Shaping a nanobody against a bacterial sulfur carrier

A phenylalanine juts from a strand of the molybdopterin synthase sulfur carrier subunit from Pseudomonadota, offering a flat, oily ring for a binder to settle against. This small protein is our target, and the binder is a nanobody. All structures and outcomes here are computed rather than measured, so read every change in binding as a prediction.

The target: MVKILFFGDLVDTLGMASDEIELQPDVTDVERLLFVLSRRGEMWKKMLLGNPKLSVTVNKQFAEKSSAVKDGDEIALVGFAVA

The starting nanobody: EVQLVESGGGLVQPGGSLRLSCAASGRTSGFIMMAWYRQAPGKGRELVAGIIARVLEAYADSVKGRFTISRDNAKNTLYLQMNSLRPEDTAVYYCVAIDRSNSLFLWGNEPGFDYWGQGTLVTVSS

Numbering runs sequentially along each chain, not by an antibody scheme. That ring is target F62, and the nanobody initially meets it with M33, L47 and A58, while Y59 pairs its backbone with those of target K60 and F62. In the CDR2 loop, I52, V55 and L56 cover the target's F7, A76 and V78. CDR1's I32 rests on target F80, and CDR3 runs along target K53 to V56.

Relative to the starting design, G50V+A53M weakens the predicted interaction. Both small residues sit in CDR2, where G50 grazes target F62 and A53 lies near target F7, G8, V78 and F80. Larger side chains may crowd these spots, but the variant has no reliable pose to inspect.

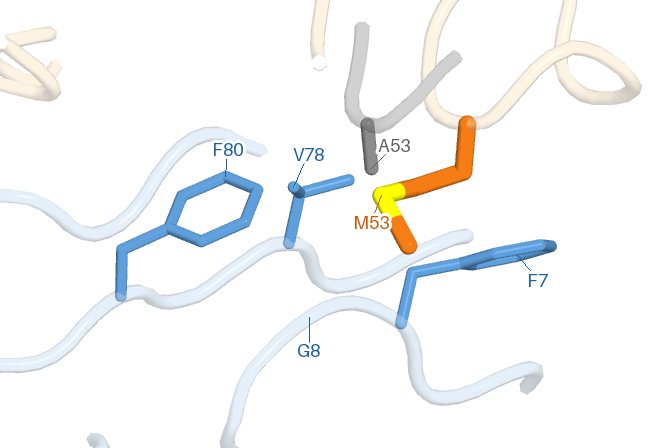
A53M beside target F7, G8, V78 and F80, with the old side chain gray, the new one orange and the target's residues blue. Here and below, any dashes link polar atoms that lie close in one sampled model; the text counts only contacts that most of the models share.

L56P+L106G seems to diminish predicted affinity sharply. The leucines lie against target F7 and A76, and target V56, respectively. No convincing complex emerges, plausibly because proline constrains the CDR2 backbone while glycine strips a hydrophobic side chain from CDR3.

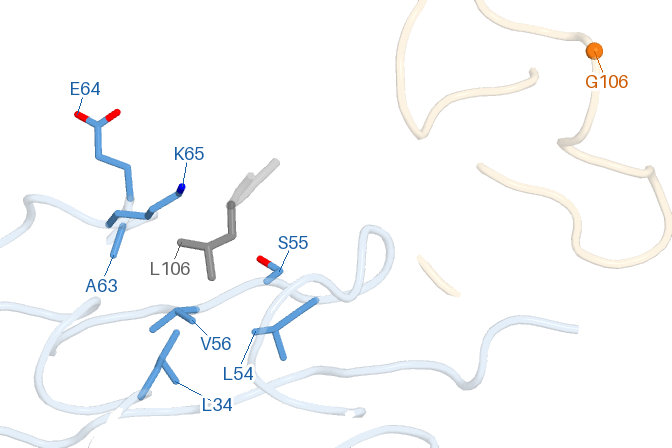
L106G laid onto the earlier pose, near target L54, S55 and V56.

Set against the starting design, G50I+A53D is predicted to underperform it badly. The new arrangement is uncertain, but isoleucine adds bulk beside target F62, and aspartate brings a charge toward target F7, V78 and F80, where shedding its water would be costly.

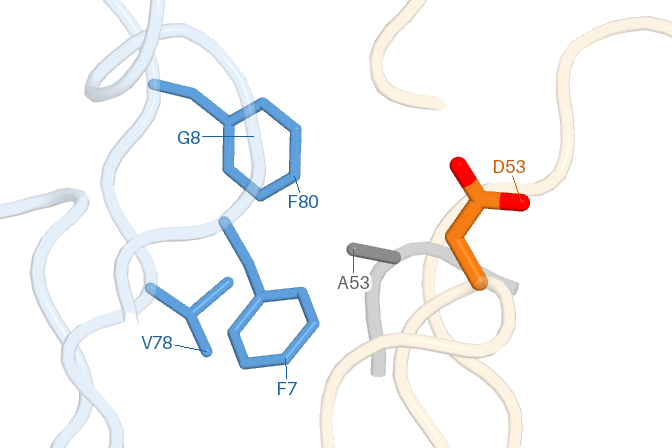
A53D laid onto the earlier pose, among target F7, G8, V78 and F80.

I32K+Y59H+S101I produces much looser modelled binding, with no dependable pose. Lysine puts a charge where I32 meets target F80, a possible cause. Y59 bonds through its backbone, which histidine could also do, and S101 only brushes target K53.

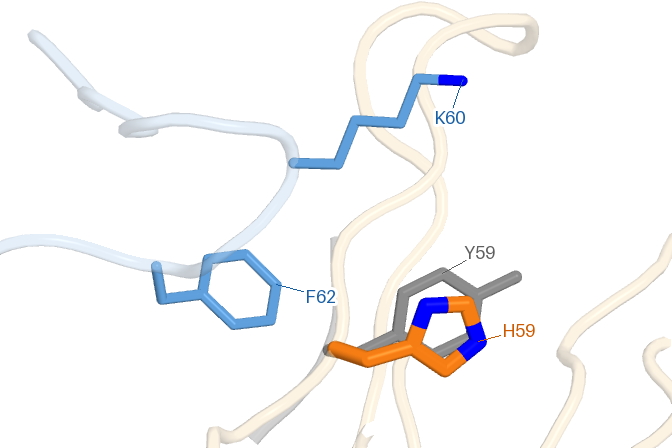
Y59H alongside target K60 and F62.

M33L+S101T+N102R is expected to strongly disfavor complex formation. A branched leucine replaces the flexible methionine on target F62, while the other mutations enlarge CDR3 residues beside target K53. With the placement unresolved, the blame cannot be divided.

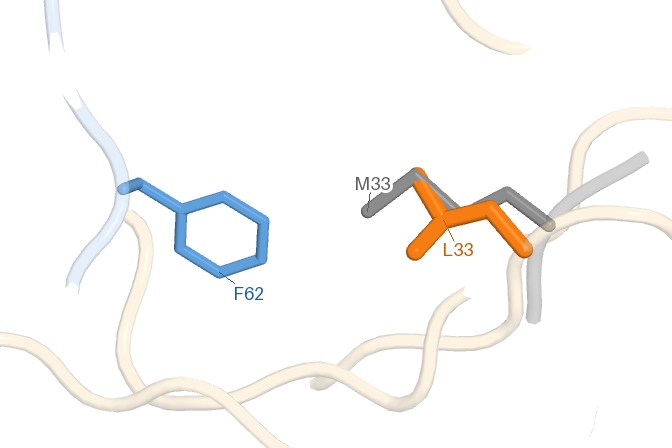
M33L next to target F62.

Compared with the starting design, L56I+S103K makes the predicted interaction weaker. Isoleucine branches closer to the backbone than leucine and may fit target F7 and A76 less well, while the new lysine could repel target K53. No trustworthy pose confirms either idea.

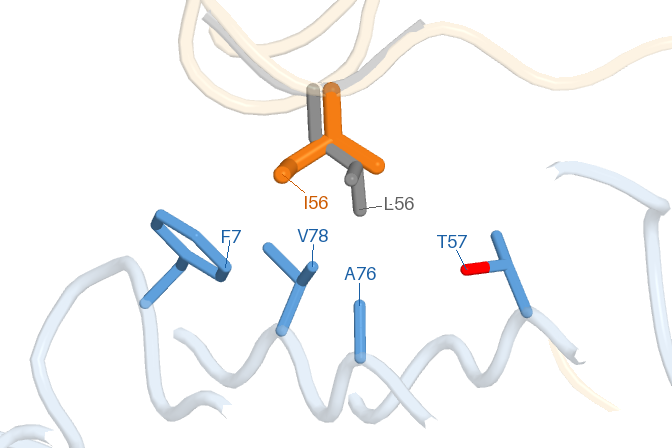
L56I with target F7, T57, A76 and V78.

E57Y+F105N+N109F appears to cut computed affinity severely. Beforehand, E57 skims target K60, F105 skims target L54, and N109 has no lasting partner. The variant cannot be placed confidently, and those faint contacts do not explain so large a loss.

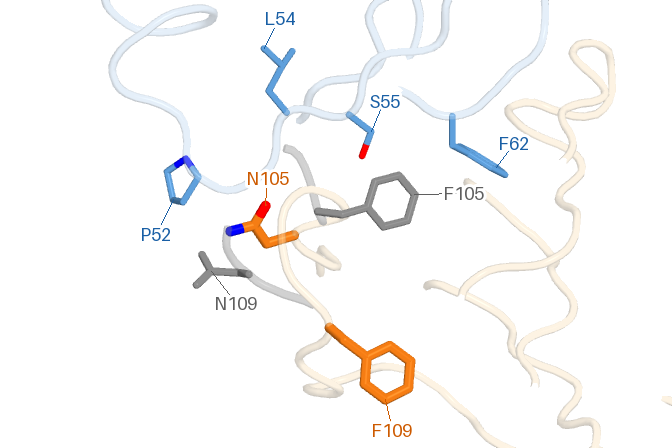
F105N+N109F near target P52, L54, S55 and F62.

Against the starting design, N102S+G108N comes out ahead in the predictions and becomes the best design so far. Serine keeps the backbone hydrogen bond to target K53, and position 108 still has no steady contact. The gains appear elsewhere: binder I32 and L104 engage target K53, and L106 forms a backbone hydrogen bond with target P52. CDR3 may be settling differently.

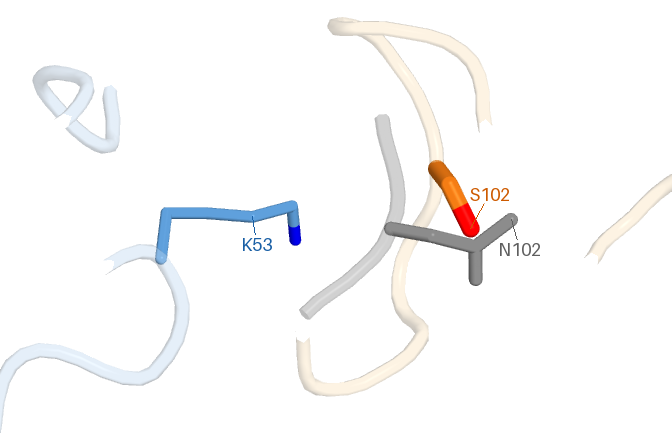
N102S beside target K53.

E57R+S103Q+N109K gives looser predicted binding than the best design so far. K109 adds a salt bridge to target E64, but binder I32 and L104 let go of target K53, and L106 leaves target S55. Positions 57 and 103 remain peripheral. The new charge pair apparently cannot repay those losses.

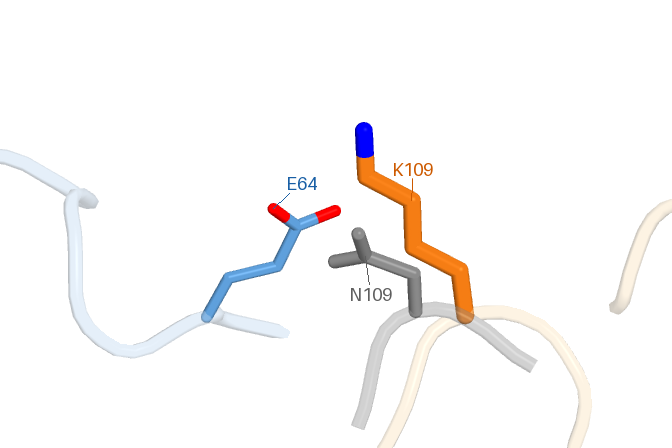
N109K with target E64.

G50L+E57W+F105Y likely disfavors complex formation heavily, and modelling finds no clear pose. Every replacement is larger: position 50 beside target F62, 57 beside target K60, and 105, which gains a hydroxyl, against target P52. Crowding is a reasonable guess.

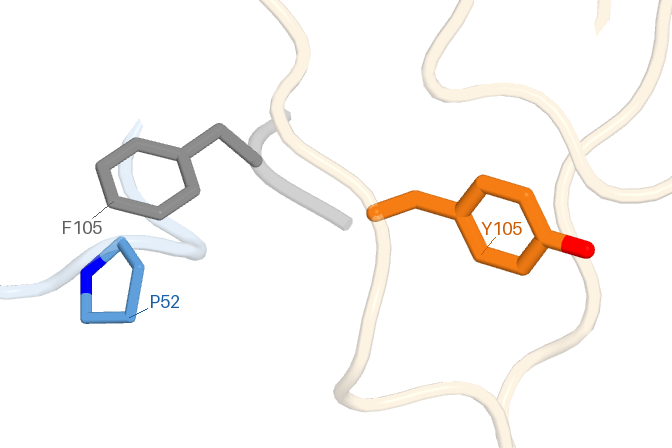
F105Y laid onto the earlier pose, beside target P52.

Relative to the best design so far, A53N+L56F+L106N weakens the modelled interaction. F56 keeps target F7 and A76 and also reaches T57 and K60, but the nanobody shifts. N53 has no steady partner, N106 gives up leucine's packing on target K53, S55 and F80, and binder M33 leaves target F62. A local gain can accompany a poorer overall fit.

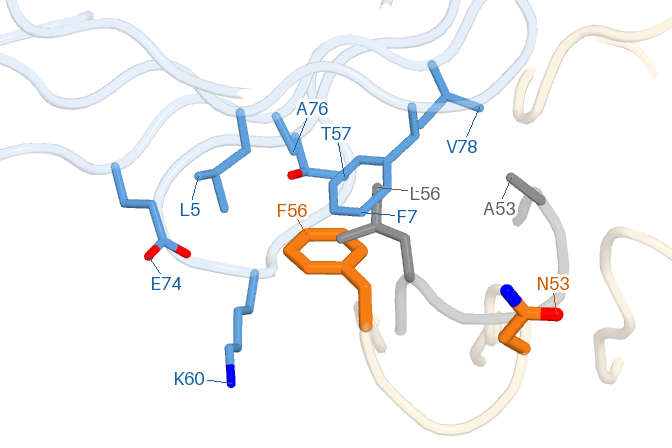
L56F+A53N with target F7, T57, K60 and A76.

V55E+S103P+L106N seems to enhance predicted affinity and is carried forward. Glutamate still leans on target F7, presumably through its carbon stem. N106 again surrenders leucine's contacts, but now its neighbors rearrange: binder L104 moves onto target P52, F105 onto target K53, and R100 gains a backbone hydrogen bond to that lysine. Proline may stiffen CDR3 in a useful shape, though its effect is not isolated.

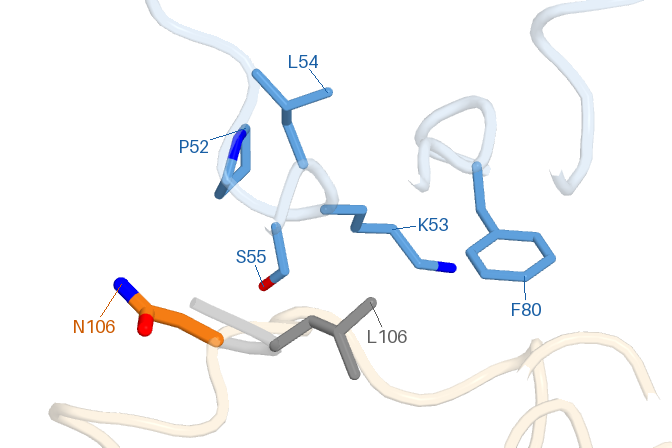
L106N near target P52, K53, S55 and F80.

M33F+L104Y+G112N is predicted to fall short of the best design so far. F33 still meets target F62, and position 112 stays out of contact. However, Y104 loses leucine's hold on target P52, and binder F105 loses a backbone hydrogen bond to target S55, which may loosen the loop.

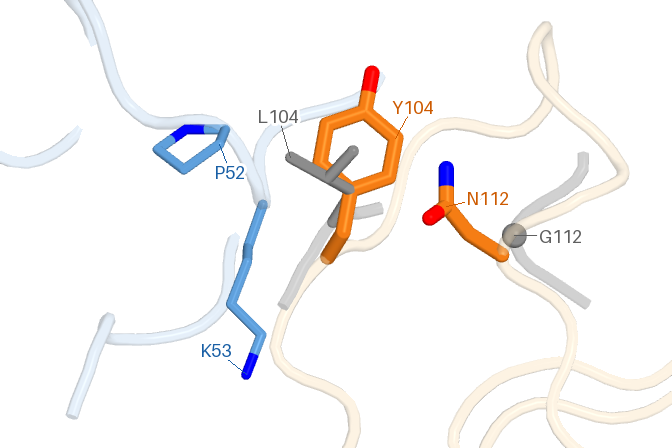
L104Y+G112N with target P52 and K53.

I32V+G50L produces far looser computed binding. The shorter valine no longer reaches target F80. L50 does press against target F62, but binder M33 loses that ring and E55 loses target F7. Filling the space beside glycine seems to displace existing packing.

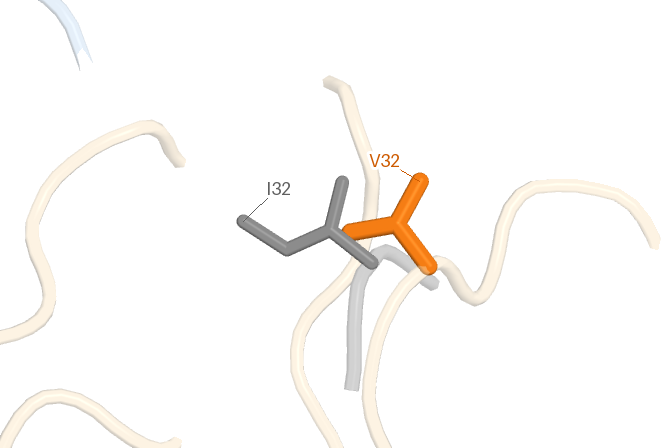
I32V, with the earlier binder laid onto the new pose.

A53L+L104Y+N109R is expected to favor complex formation, and it becomes the best design so far. Where alanine touches target F7, leucine spans both F7 and F80, a natural match of oily surfaces. Y104 again loses its packing on target P52, and R109 has no steady contact, so L53 is the most visible explanation, though an unproven one.

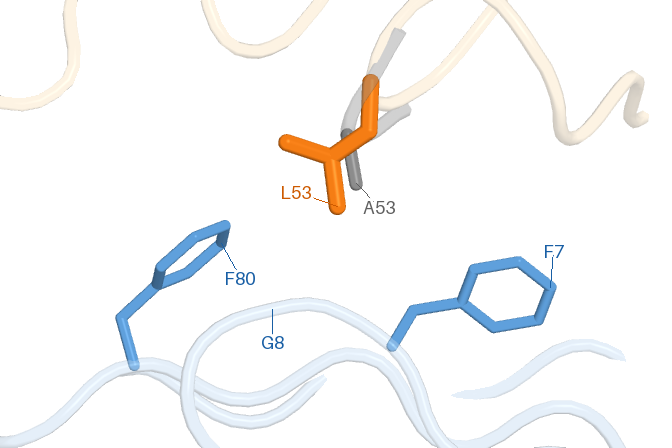
A53L beside target F7, G8 and F80.

Compared with the best design so far, N108F+P111E strengthens the predicted interaction, and both mutations are kept. Unlike asparagine, F108 lies against target F62, A63 and E64, while position 111 remains unengaged. The newly covered surface may outweigh binder W107's lost hydrogen bonds to the backbone of target V56 and A63.

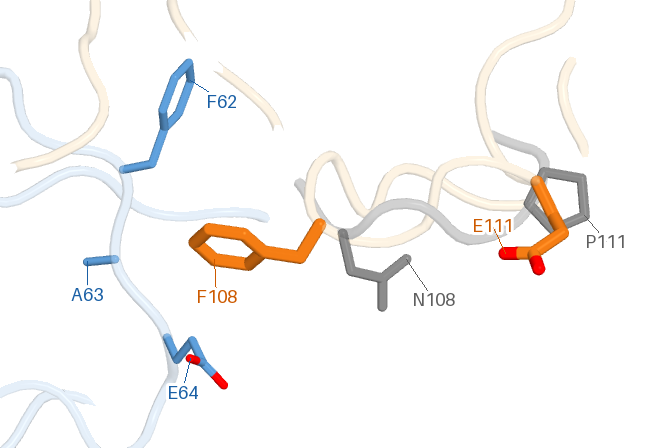
N108F+P111E with target F62, A63 and E64.

S102N+P103S+F108G appears to diminish modelled affinity. Glycine removes the ring from target F62, A63 and E64, and N102 loses the backbone hydrogen bond to target K53. Replacing proline may also relax the loop, so several causes are plausible.

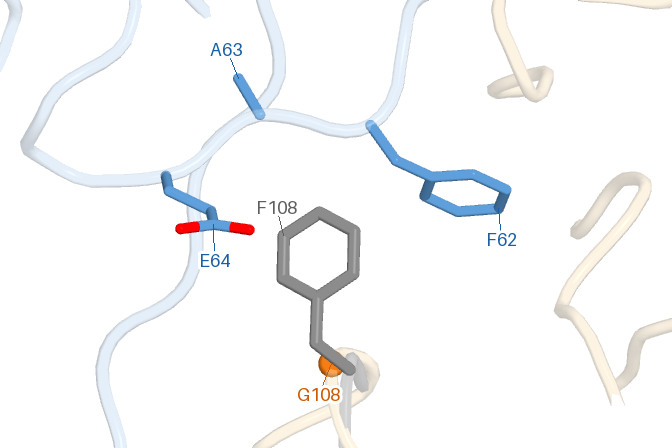
F108G near target F62, A63 and E64.

L53F+A58I+F105V trails the best design so far by a wide predicted margin, without a credible pose. By now F105 nestles among target K53, S55, V78 and F80, a space valine probably cannot fill. The other mutations add bulk at existing contacts with target F7, F80 and F62.

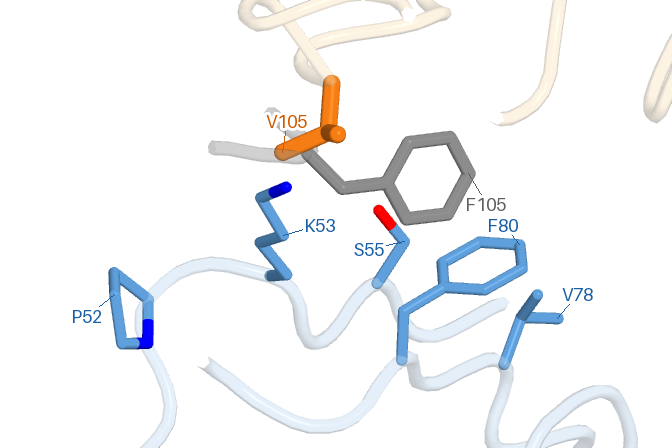
F105V among target K53, S55, V78 and F80.

E55D+Y104I+F105L likely disfavors formation of the modelled complex. The shorter aspartate loses target F7, while position 104 stays marginal. L105 keeps target V78, F80 and the backbone hydrogen bond to S55, but lacks the ring's packing against K53 and S55. Binder W107 also moves off target S55, T57 and F62 toward V30 and L34.

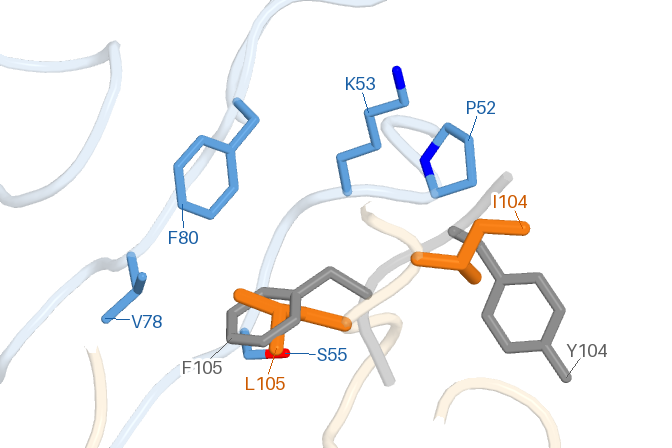
F105L+Y104I with target P52, K53, S55, V78 and F80.

The best design overall carries A53L+V55E+N102S+S103P+L104Y+L106N+G108F+N109R+P111E. It is predicted to bind far better than the start, with a confidently modelled interface.

Its sequence: EVQLVESGGGLVQPGGSLRLSCAASGRTSGFIMMAWYRQAPGKGRELVAGIILRELEAYADSVKGRFTISRDNAKNTLYLQMNSLRPEDTAVYYCVAIDRSSPYFNWFREEGFDYWGQGTLVTVSS

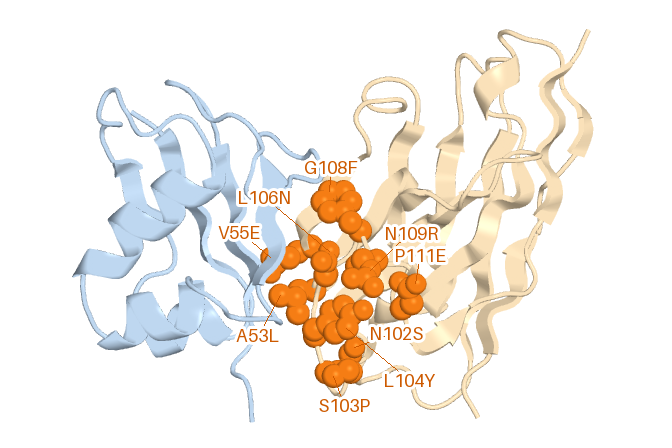
The whole final complex, with the target pale blue, the binder pale orange and side chains that differ from the start as orange spheres.

The predictions favor a binder that covers this target's exposed hydrophobic residues with closely fitted side chains. Target F62 takes binder M33, L47 and A58, plus aromatic rings at 107 and 108. The target patch of F7, A76, V78 and F80 suits isoleucines at 32 and 52, leucines at 53 and 56, and phenylalanine at 105. Position 55 accepts a charge if the side chain still reaches target F7. Backbone hydrogen bonds complete the fit, from binder Y59 to target K60 and F62, S102 to target K53, and F105 to target S55.

Because mutations always come in groups, the cautions are inferences. The predictions favor keeping glycine at binder position 50, since every variant that enlarges it loses. At 53 they lean toward leucine over polar residues, methionine or phenylalanine. They also argue against replacing I32, L56 or F105, and against gaining a salt bridge or a bigger ring at the expense of the packing around it.